Mutations in a nanobody against a Boseongicola solute binding protein

A loop phenylalanine, flanked by a glycine and a short helix, was the most distinctive residue of the site. The target was a transferrin-binding protein-like solute binding protein from unclassified Boseongicola, possibly a single domain of it. Every structure, gain, loss and unchanged result described here was estimated by computation, not measured.

Target: MVGVDASAPAFGFRSVRGDAGLTIRDFAHPRLDVAFTNIEDVDAGWQLDDMRWDNVPMVRGGFRYGTDGNSVEGKFFGPDHEEAGGIFERDQVIGAFSAKRR

Starting nanobody: DVQLVESGGGLVQPGGSLRLSCAYSGSDVYFPRVDWYRQAPGKERELVAGILVRLLGRADSTNYADSVKGRFTISRDSAKNTVYLQMNSLKPEDTAVYYCNAAVIVGGELYNYWGQGTQVTVSS

The predicted pose of the binder on its target:
């Protein structure tokens, strides 16, 4: 994932980068877990808290989940829908992600 | 391709108004943050105003330099992919080249783009 962090907004923004993972759990009740981990401020090297959305419902080749200020949405790509990409907002960070299923 | 095109600069009398535009283009491009900077002759470039584009219908978040608060307003038109800087009650000290700066996300990568600048001159 990549994003802009506006949590310290004196003037301008800070760039952040982290890992993105998607996991499908419980084949009886298919659920998507989205996790952004190892998130850091690119310039300062500060670690940010992980961002997780659990039990995300999947709809029509994608997903959209969350509330104002804490949301994720994405679409699946590739011949086996093994890739995903989308946008998110959480903790005053706004950005995009890409990931592959494993 | 990402392109930033600035417009709206010019010569204006003290107390006058101008509206600057920063139009962007590109397919599959996300612009979470756009800022206006200015640079007067012999001075350092300074941040004037910034806009953070929020998700899920949240109001955009804006911030301003103290020297322009109450006189300048940053806004956007998402239908036109354009950010505006409305400058009212202009003063001679507002004379500068104004630059837009955008954080741009394309293909999961973050990029930072600058416009070429537009001259604003406030003089009697």
């Amino acid at each position: 994932m990549v994003g802009v962090d506006a949590s310290a907004p004196a003037f301008g923004f800070r760039s952040v980068r982290g890992d993105a993972g998607l996991t499908i759990r419980d084949f009886a009740h298919p659920r998507l877990d989205v996790a952004f981990t190892n998130i850091e401020d690119v310039d300062a090297g500060w670690q940010l808290d992980d961002m997780r959305w659990d039990n995300v419902p999947m709809v029509r080749g994608g997903f959209r989940y969350g509330t104002d200020g804490n949301s994720v949405e994405g679409k699946f790509f590739g011949p086996d829908h093994e890739e995903a990409g989308g946008i998110f907002e959480r903790d005053q960070v706004i950005g995009a992600f890409s990931a592959k299923r494993r | 391709d990402v392109q930033l095109v600035e417009s709206g600069g010019g010569l204006v009398q003290p107390g006058g108004s101008l509206r600057l535009s920063c139009a962007y283009s590109g397919s599959d491009v996300y612009f979470p943050r756009v800022d206006w900077y200015r640079q007067a002759p012999g001075k350092e470039r300074e941040l004037v105003a910034g806009i953070l584009v929020r998700l899920l219908g949240r109001a955009d978040s804006t911030n301003y330099a103290d020297s322009v608060k109450g006189r300048f307003t940053i806004s956007r038109d998402s239908a036109k992919n354009t950010v505006y800087l409305q400058m009212n009650s202009l003063k001679p000290e507002d004379t500068a080249v104004y630059y837009c700066n955008a954080a741009v996300i394309v293909g999961g990568e973050l990029y930072n783009y600058w416009g070429q600048g537009t001259q604003v001159t406030v003089s009697s």

Numbering runs sequentially along each chain, without an antibody scheme. Initially, the binder's R33 and A103 lay against that phenylalanine, F13, while CDR2 met the target's I87, F88 and E89. Each round mutated the template, the best design so far.

1. D35→V in CDR1 with L55→T in CDR2 was predicted to impair binding. D35 had grazed the target's G12 and F13, while L55 had rested on I87, F88 and E89 and hydrogen-bonded to E89 through the backbone. The variant could not be placed reliably, and neither mutation could be blamed alone.

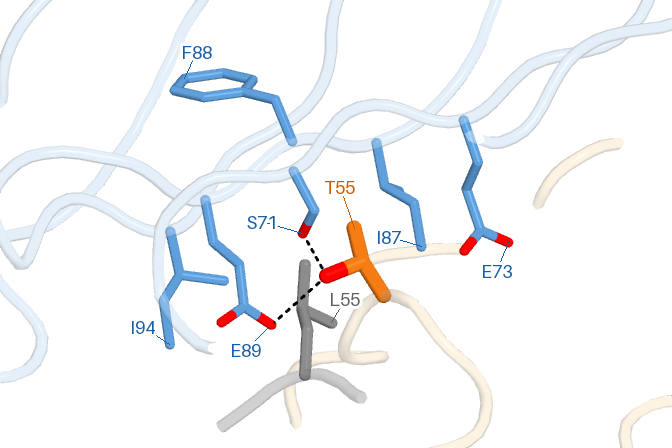
L55→T near target I87, F88 and E89, with the old side chain gray, the new one orange and target residues blue. The close-ups each come from a single predicted structure, whose polar contacts are dashed; a bond that most other predictions lack is treated as absent in the text.

2. R33→F in CDR1 was predicted to diminish binding greatly. Arginine had lain against the target's F13, and no dependable complex emerged without it. A rigid ring may have fitted less readily than a flexible, polar-tipped chain.

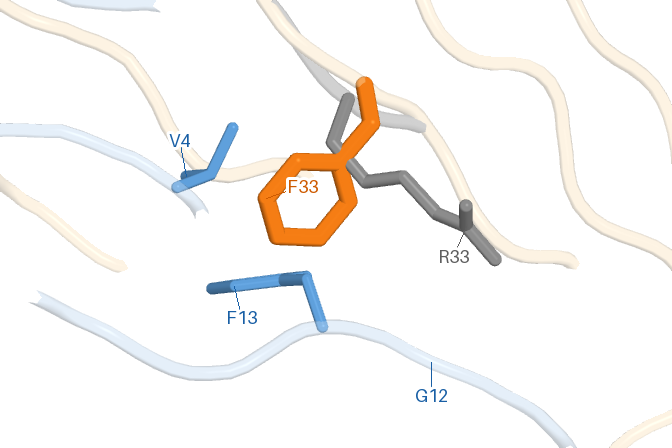
R33→F laid onto the earlier pose, with target V4, G12 and F13.

3. G108→I in CDR3 was predicted to boost binding. Glycine had only brushed the target's V2, whereas isoleucine reached F97 and S98, plausibly covering exposed strand surface. The binder's A103 also gained V4, although R58 lost its salt bridge to E89 and I105 left V2 and A96. This variant became the template.

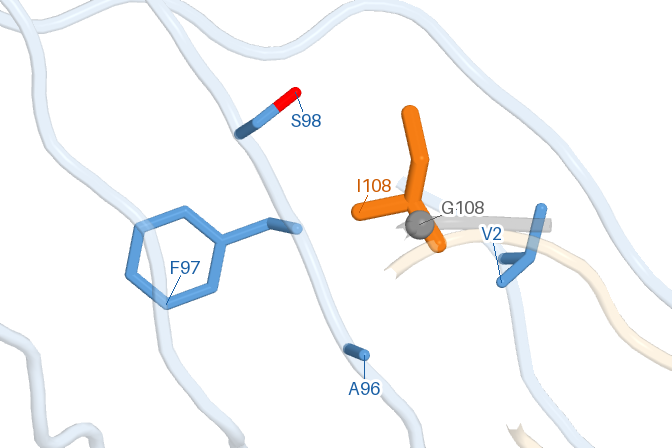
G108→I with target V2, A96, F97 and S98.

4. V53→R in CDR2 was predicted to leave binding essentially unchanged. Both side chains scarcely reached the target's I94, suggesting a peripheral position. Valine was retained.

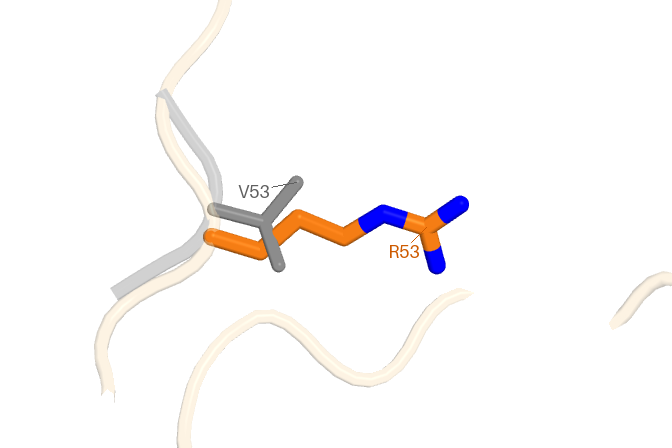
V53→R, with no target residue close enough to draw.

5. With R33→M, the nanobody was predicted to bind worse. Methionine kept the target's F13 and added A6, and the R58 salt bridge to E89 returned. These gains did not explain the decline, but arginine's polar tip may have mattered.

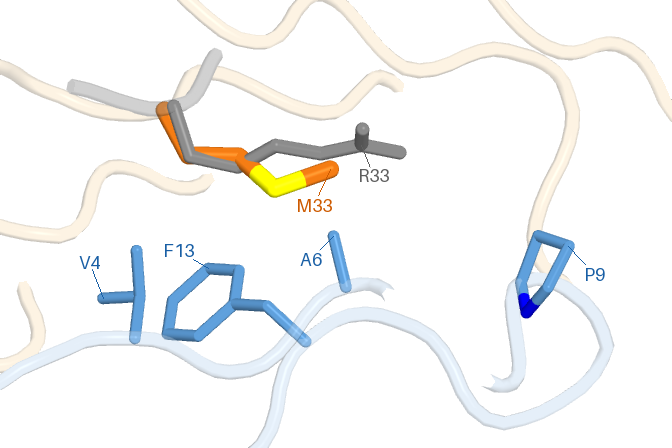
R33→M with target V4, A6, P9 and F13.

6. D35→M with L55→A was predicted to impair binding severely, and no credible pose was found. Alanine would cover far less of the target's I87, F88, E89 and I94 than leucine had, but the loss of the aspartate near G12 and F13 could also have been responsible.

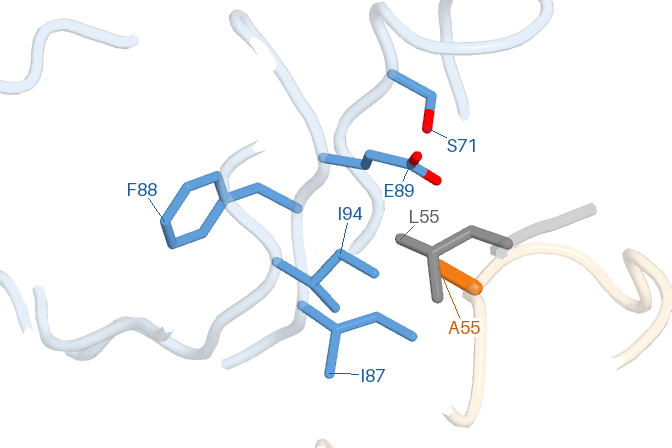
L55→A with target I87, F88, E89 and I94.

7. L52→V in CDR2 was predicted to diminish binding. Leucine had spanned the target's A6, Q92 and I94, whereas valine, apparently too short, kept only A6. The binder's A103 and L110 also lost V4 and G3, respectively.

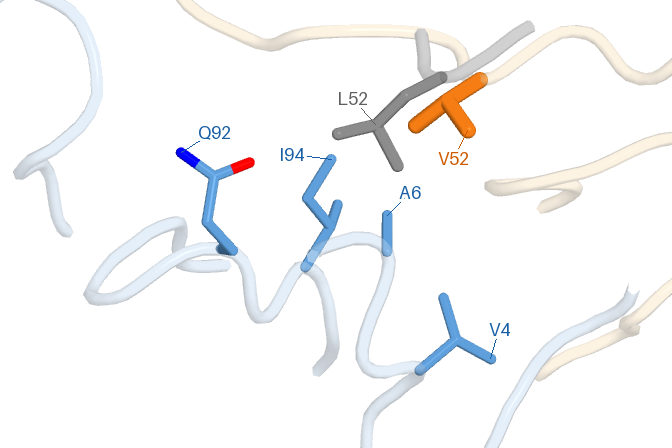
L52→V with target V4, A6, Q92 and I94.

8. After A103→V in CDR3, the nanobody was predicted to bind far worse. Alanine had sat against the target's V4 and F13, and the variant found no reliable placement. There may have been little room for a branched side chain.

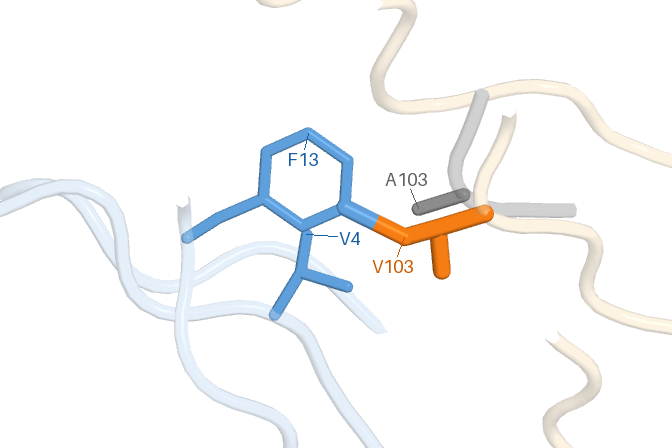
A103→V with target V4 and F13.

9. Together, L52→V, L56→F and N112→E were predicted to improve binding. In CDR2, V52 again kept only the target's A6, but F56 extended from leucine's S71 contact across V72, E73, I87, F88 and E89. In CDR3, E112 settled against F13, which asparagine had merely grazed, and the binder's R33 gained a hydrogen bond to the P9 backbone. The broad aromatic contact was a plausible cause, though not isolated. All three mutations entered the template.

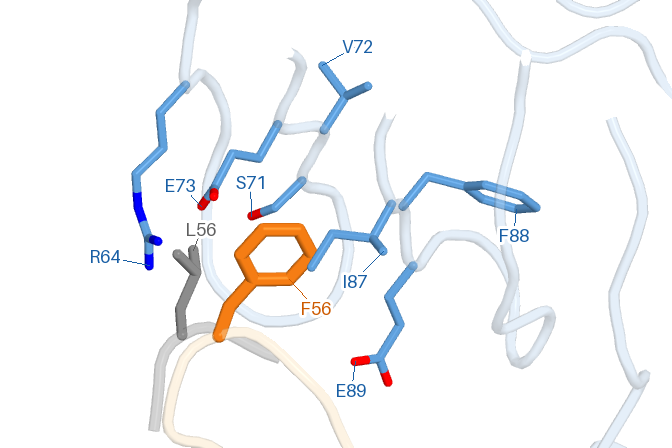
L56→F with target S71, V72, E73, I87, F88 and E89.

10. L55→F with I105→M in CDR3 was predicted to impair binding. F55 kept the target's I87 and I94 but lost the backbone hydrogen bond to E89, while M105 touched only G95, as isoleucine had. The binder's R33 also left G12 and F13. Either mutation could have disturbed the fit.

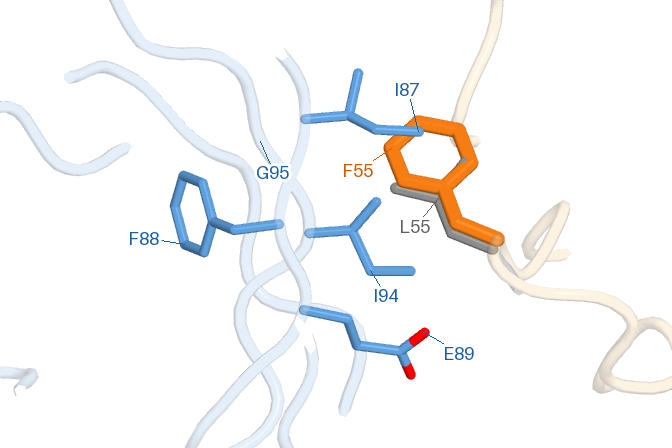
L55→F with target I87, E89 and I94.

11. A variant carrying R33→L and G107→L was predicted to bind worse. L33 retained the target's F13 but lost P9 and G12, and its side chain could not replace arginine's hydrogen bond. In CDR3, L107 remained as marginal to A96 as glycine had been, so position 33 seemed the likelier cause.

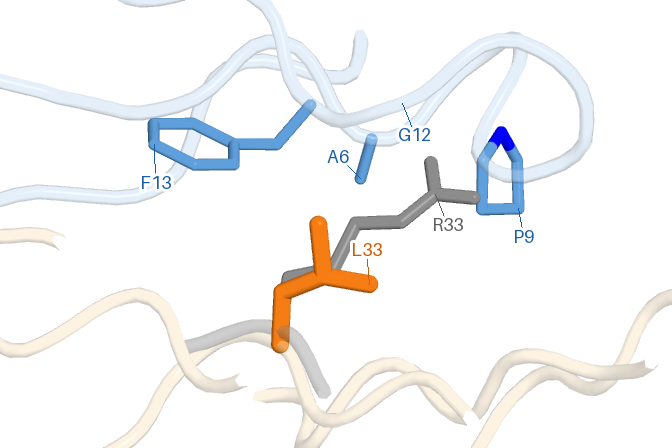
R33→L with target P9, G12 and F13.

12. R33→F with I108→F was predicted to diminish binding sharply. F33 kept the target's G12 and F13 but forfeited the P9 contact and hydrogen bond. F108 added G85 and G86 to F97 and S98, yet its own effect remained unknown because it accompanied a mutation already unfavorable in round 2.

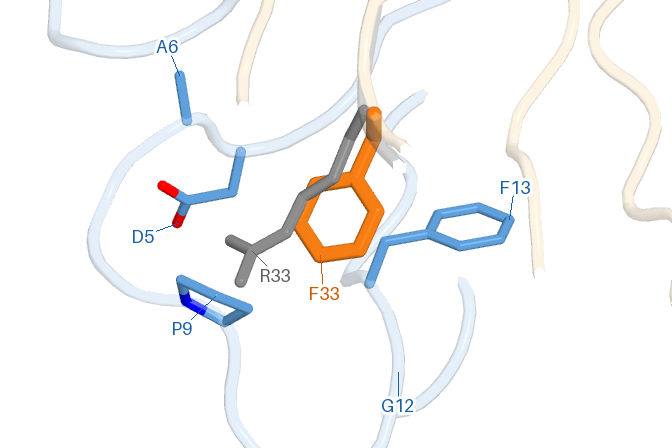
R33→F with target P9, G12 and F13.

13. F56→M was predicted to impair binding. Methionine held only the target's S71, surrendering the ring's contacts with V72, E73, I87, F88 and E89, and the binder's R33 lost P9 and G12. This single change suggested that a broad, flat side chain suited these strands better than a narrow one.

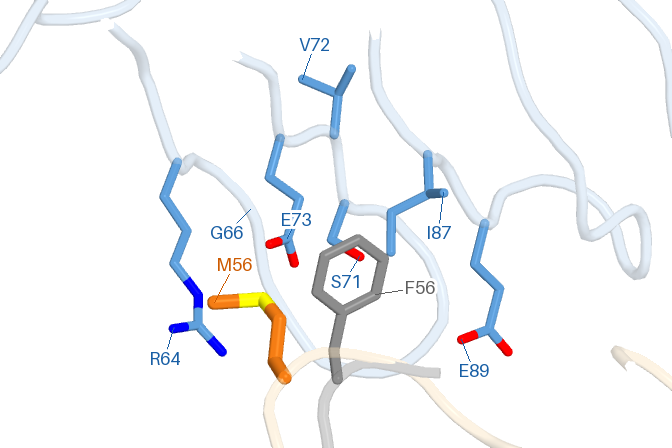
F56→M with target S71, V72, E73, I87 and E89.

14. V34→F in CDR1 with I105→L was predicted to boost binding. Neither residue at 34 touched the target consistently, so any effect there was presumably indirect. L105 added the target's A96 to G95, and I108 also reached A96. The binder's R33 and L110 gained V4, although R33 left F13. Both mutations were carried forward, their contributions unresolved.

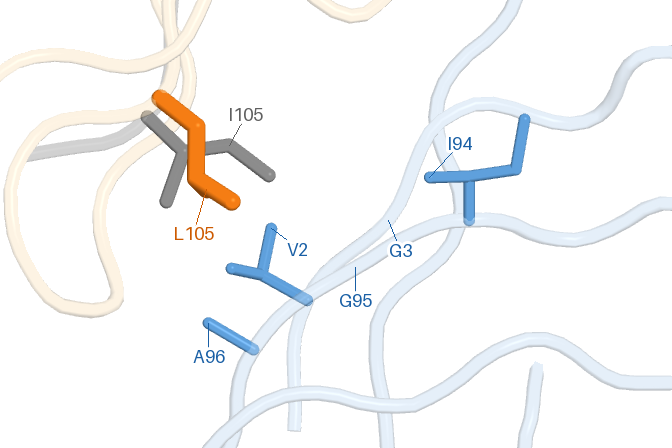
I105→L with target G95 and A96.

15. A103→V, applied to this template, was predicted to diminish binding. Valine kept the target's F13, but the binder's R33 lost G12, L47 lost A10 and F56 lost R64. As in round 8, the extra bulk may have prevented a close fit.

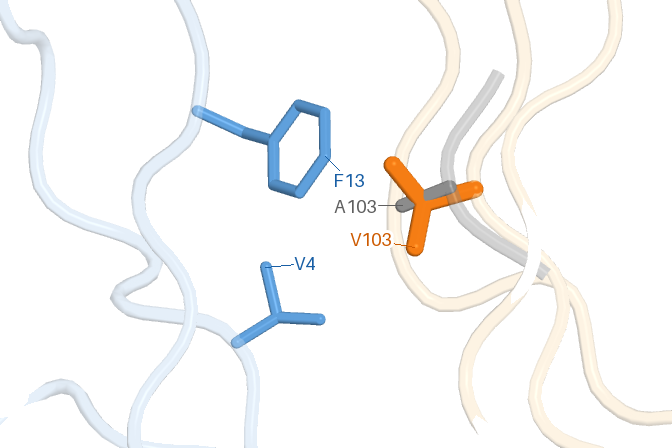
A103→V with target V4 and F13.

16. With D35→F and N101→S in CDR3, the nanobody was predicted to bind much worse. F35 only skimmed the target's A10 and G12, and S101 lost asparagine's faint contact with F13. The pose shifted, and hydrogen bonds from the binder's R54 to Q92 and L55 to E89 disappeared. Either mutation might have caused the movement.

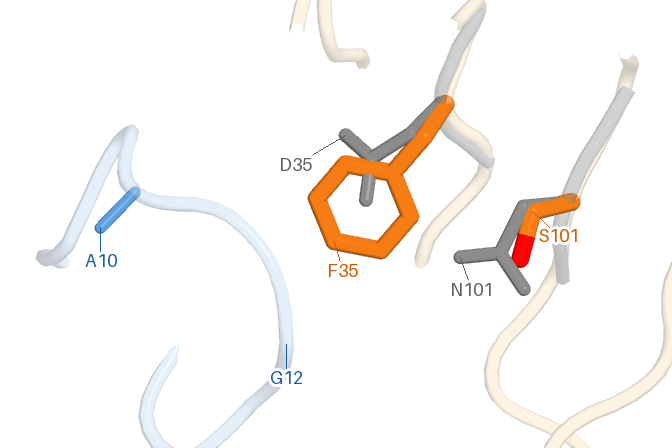
D35→F and N101→S with target A10 and G12, the old binder laid onto the new pose.

17. V53→I, L105→I and I108→L were jointly predicted to impair binding substantially. I53 stayed at the fringe of the target's I94, I105 exchanged A96 for V2, and L108 kept A96, F97 and S98 while adding a backbone hydrogen bond to R17. The binder's R33 lost V4 and G12, and R54 lost its bond to Q92. These contacts did not readily explain so large a decline.

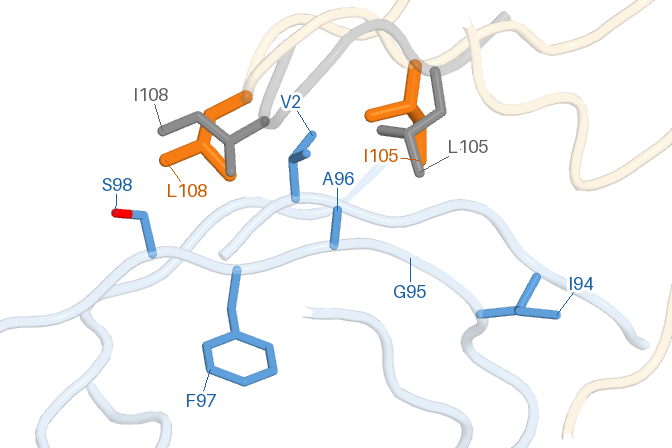
I108→L and L105→I with target V2, G95, A96, F97 and S98.

The best design was the template from round 14, carrying V34→F, L52→V, L56→F, I105→L, G108→I and N112→E. It was predicted to bind far better than the starting nanobody, with moderate confidence in the modelled interface.

Final nanobody: DVQLVESGGGLVQPGGSLRLSCAYSGSDVYFPRFDWYRQAPGKERELVAGIVVRLFGRADSTNYADSVKGRFTISRDSAKNTVYLQMNSLKPEDTAVYYCNAAVLVGIELYEYWGQGTQVTVSS

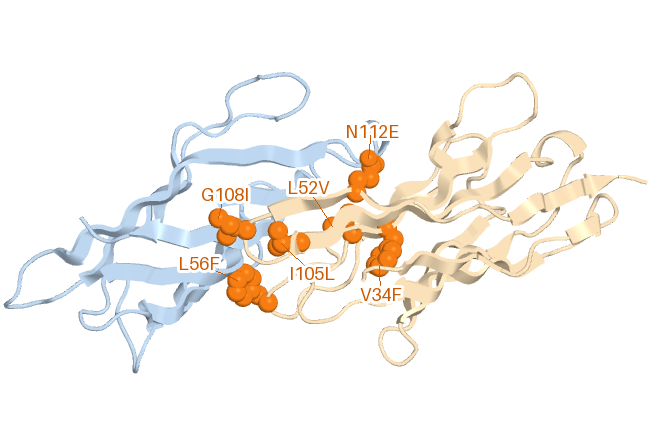
The final complex, with the target pale blue, the binder pale orange and side chains differing from the start as orange spheres.

For this target, the predictions favored an aromatic ring at binder position 56 across the S71–E73 and I87–E89 strands, and isoleucine at 108 against A96–S98, with leucine at 105 alongside. Near the target's F13, they favored arginine at 33, able to hydrogen-bond to the P9 backbone, and a small alanine at 103. The best design also kept L55 against the target's I87 and I94, L110 against V4 and F13, and arginines at 54 and 58 facing the acidic E89 and, for R58, D68.

The predictions argued against hydrophobic replacements of R33, valine at 103 and methionine at 56. Shortening L52 was unfavorable alone, although valine persisted through a favorable combination. Every variant replacing D35 or L55 was predicted to bind worse, but each carried another mutation, so the case for preserving them was less certain.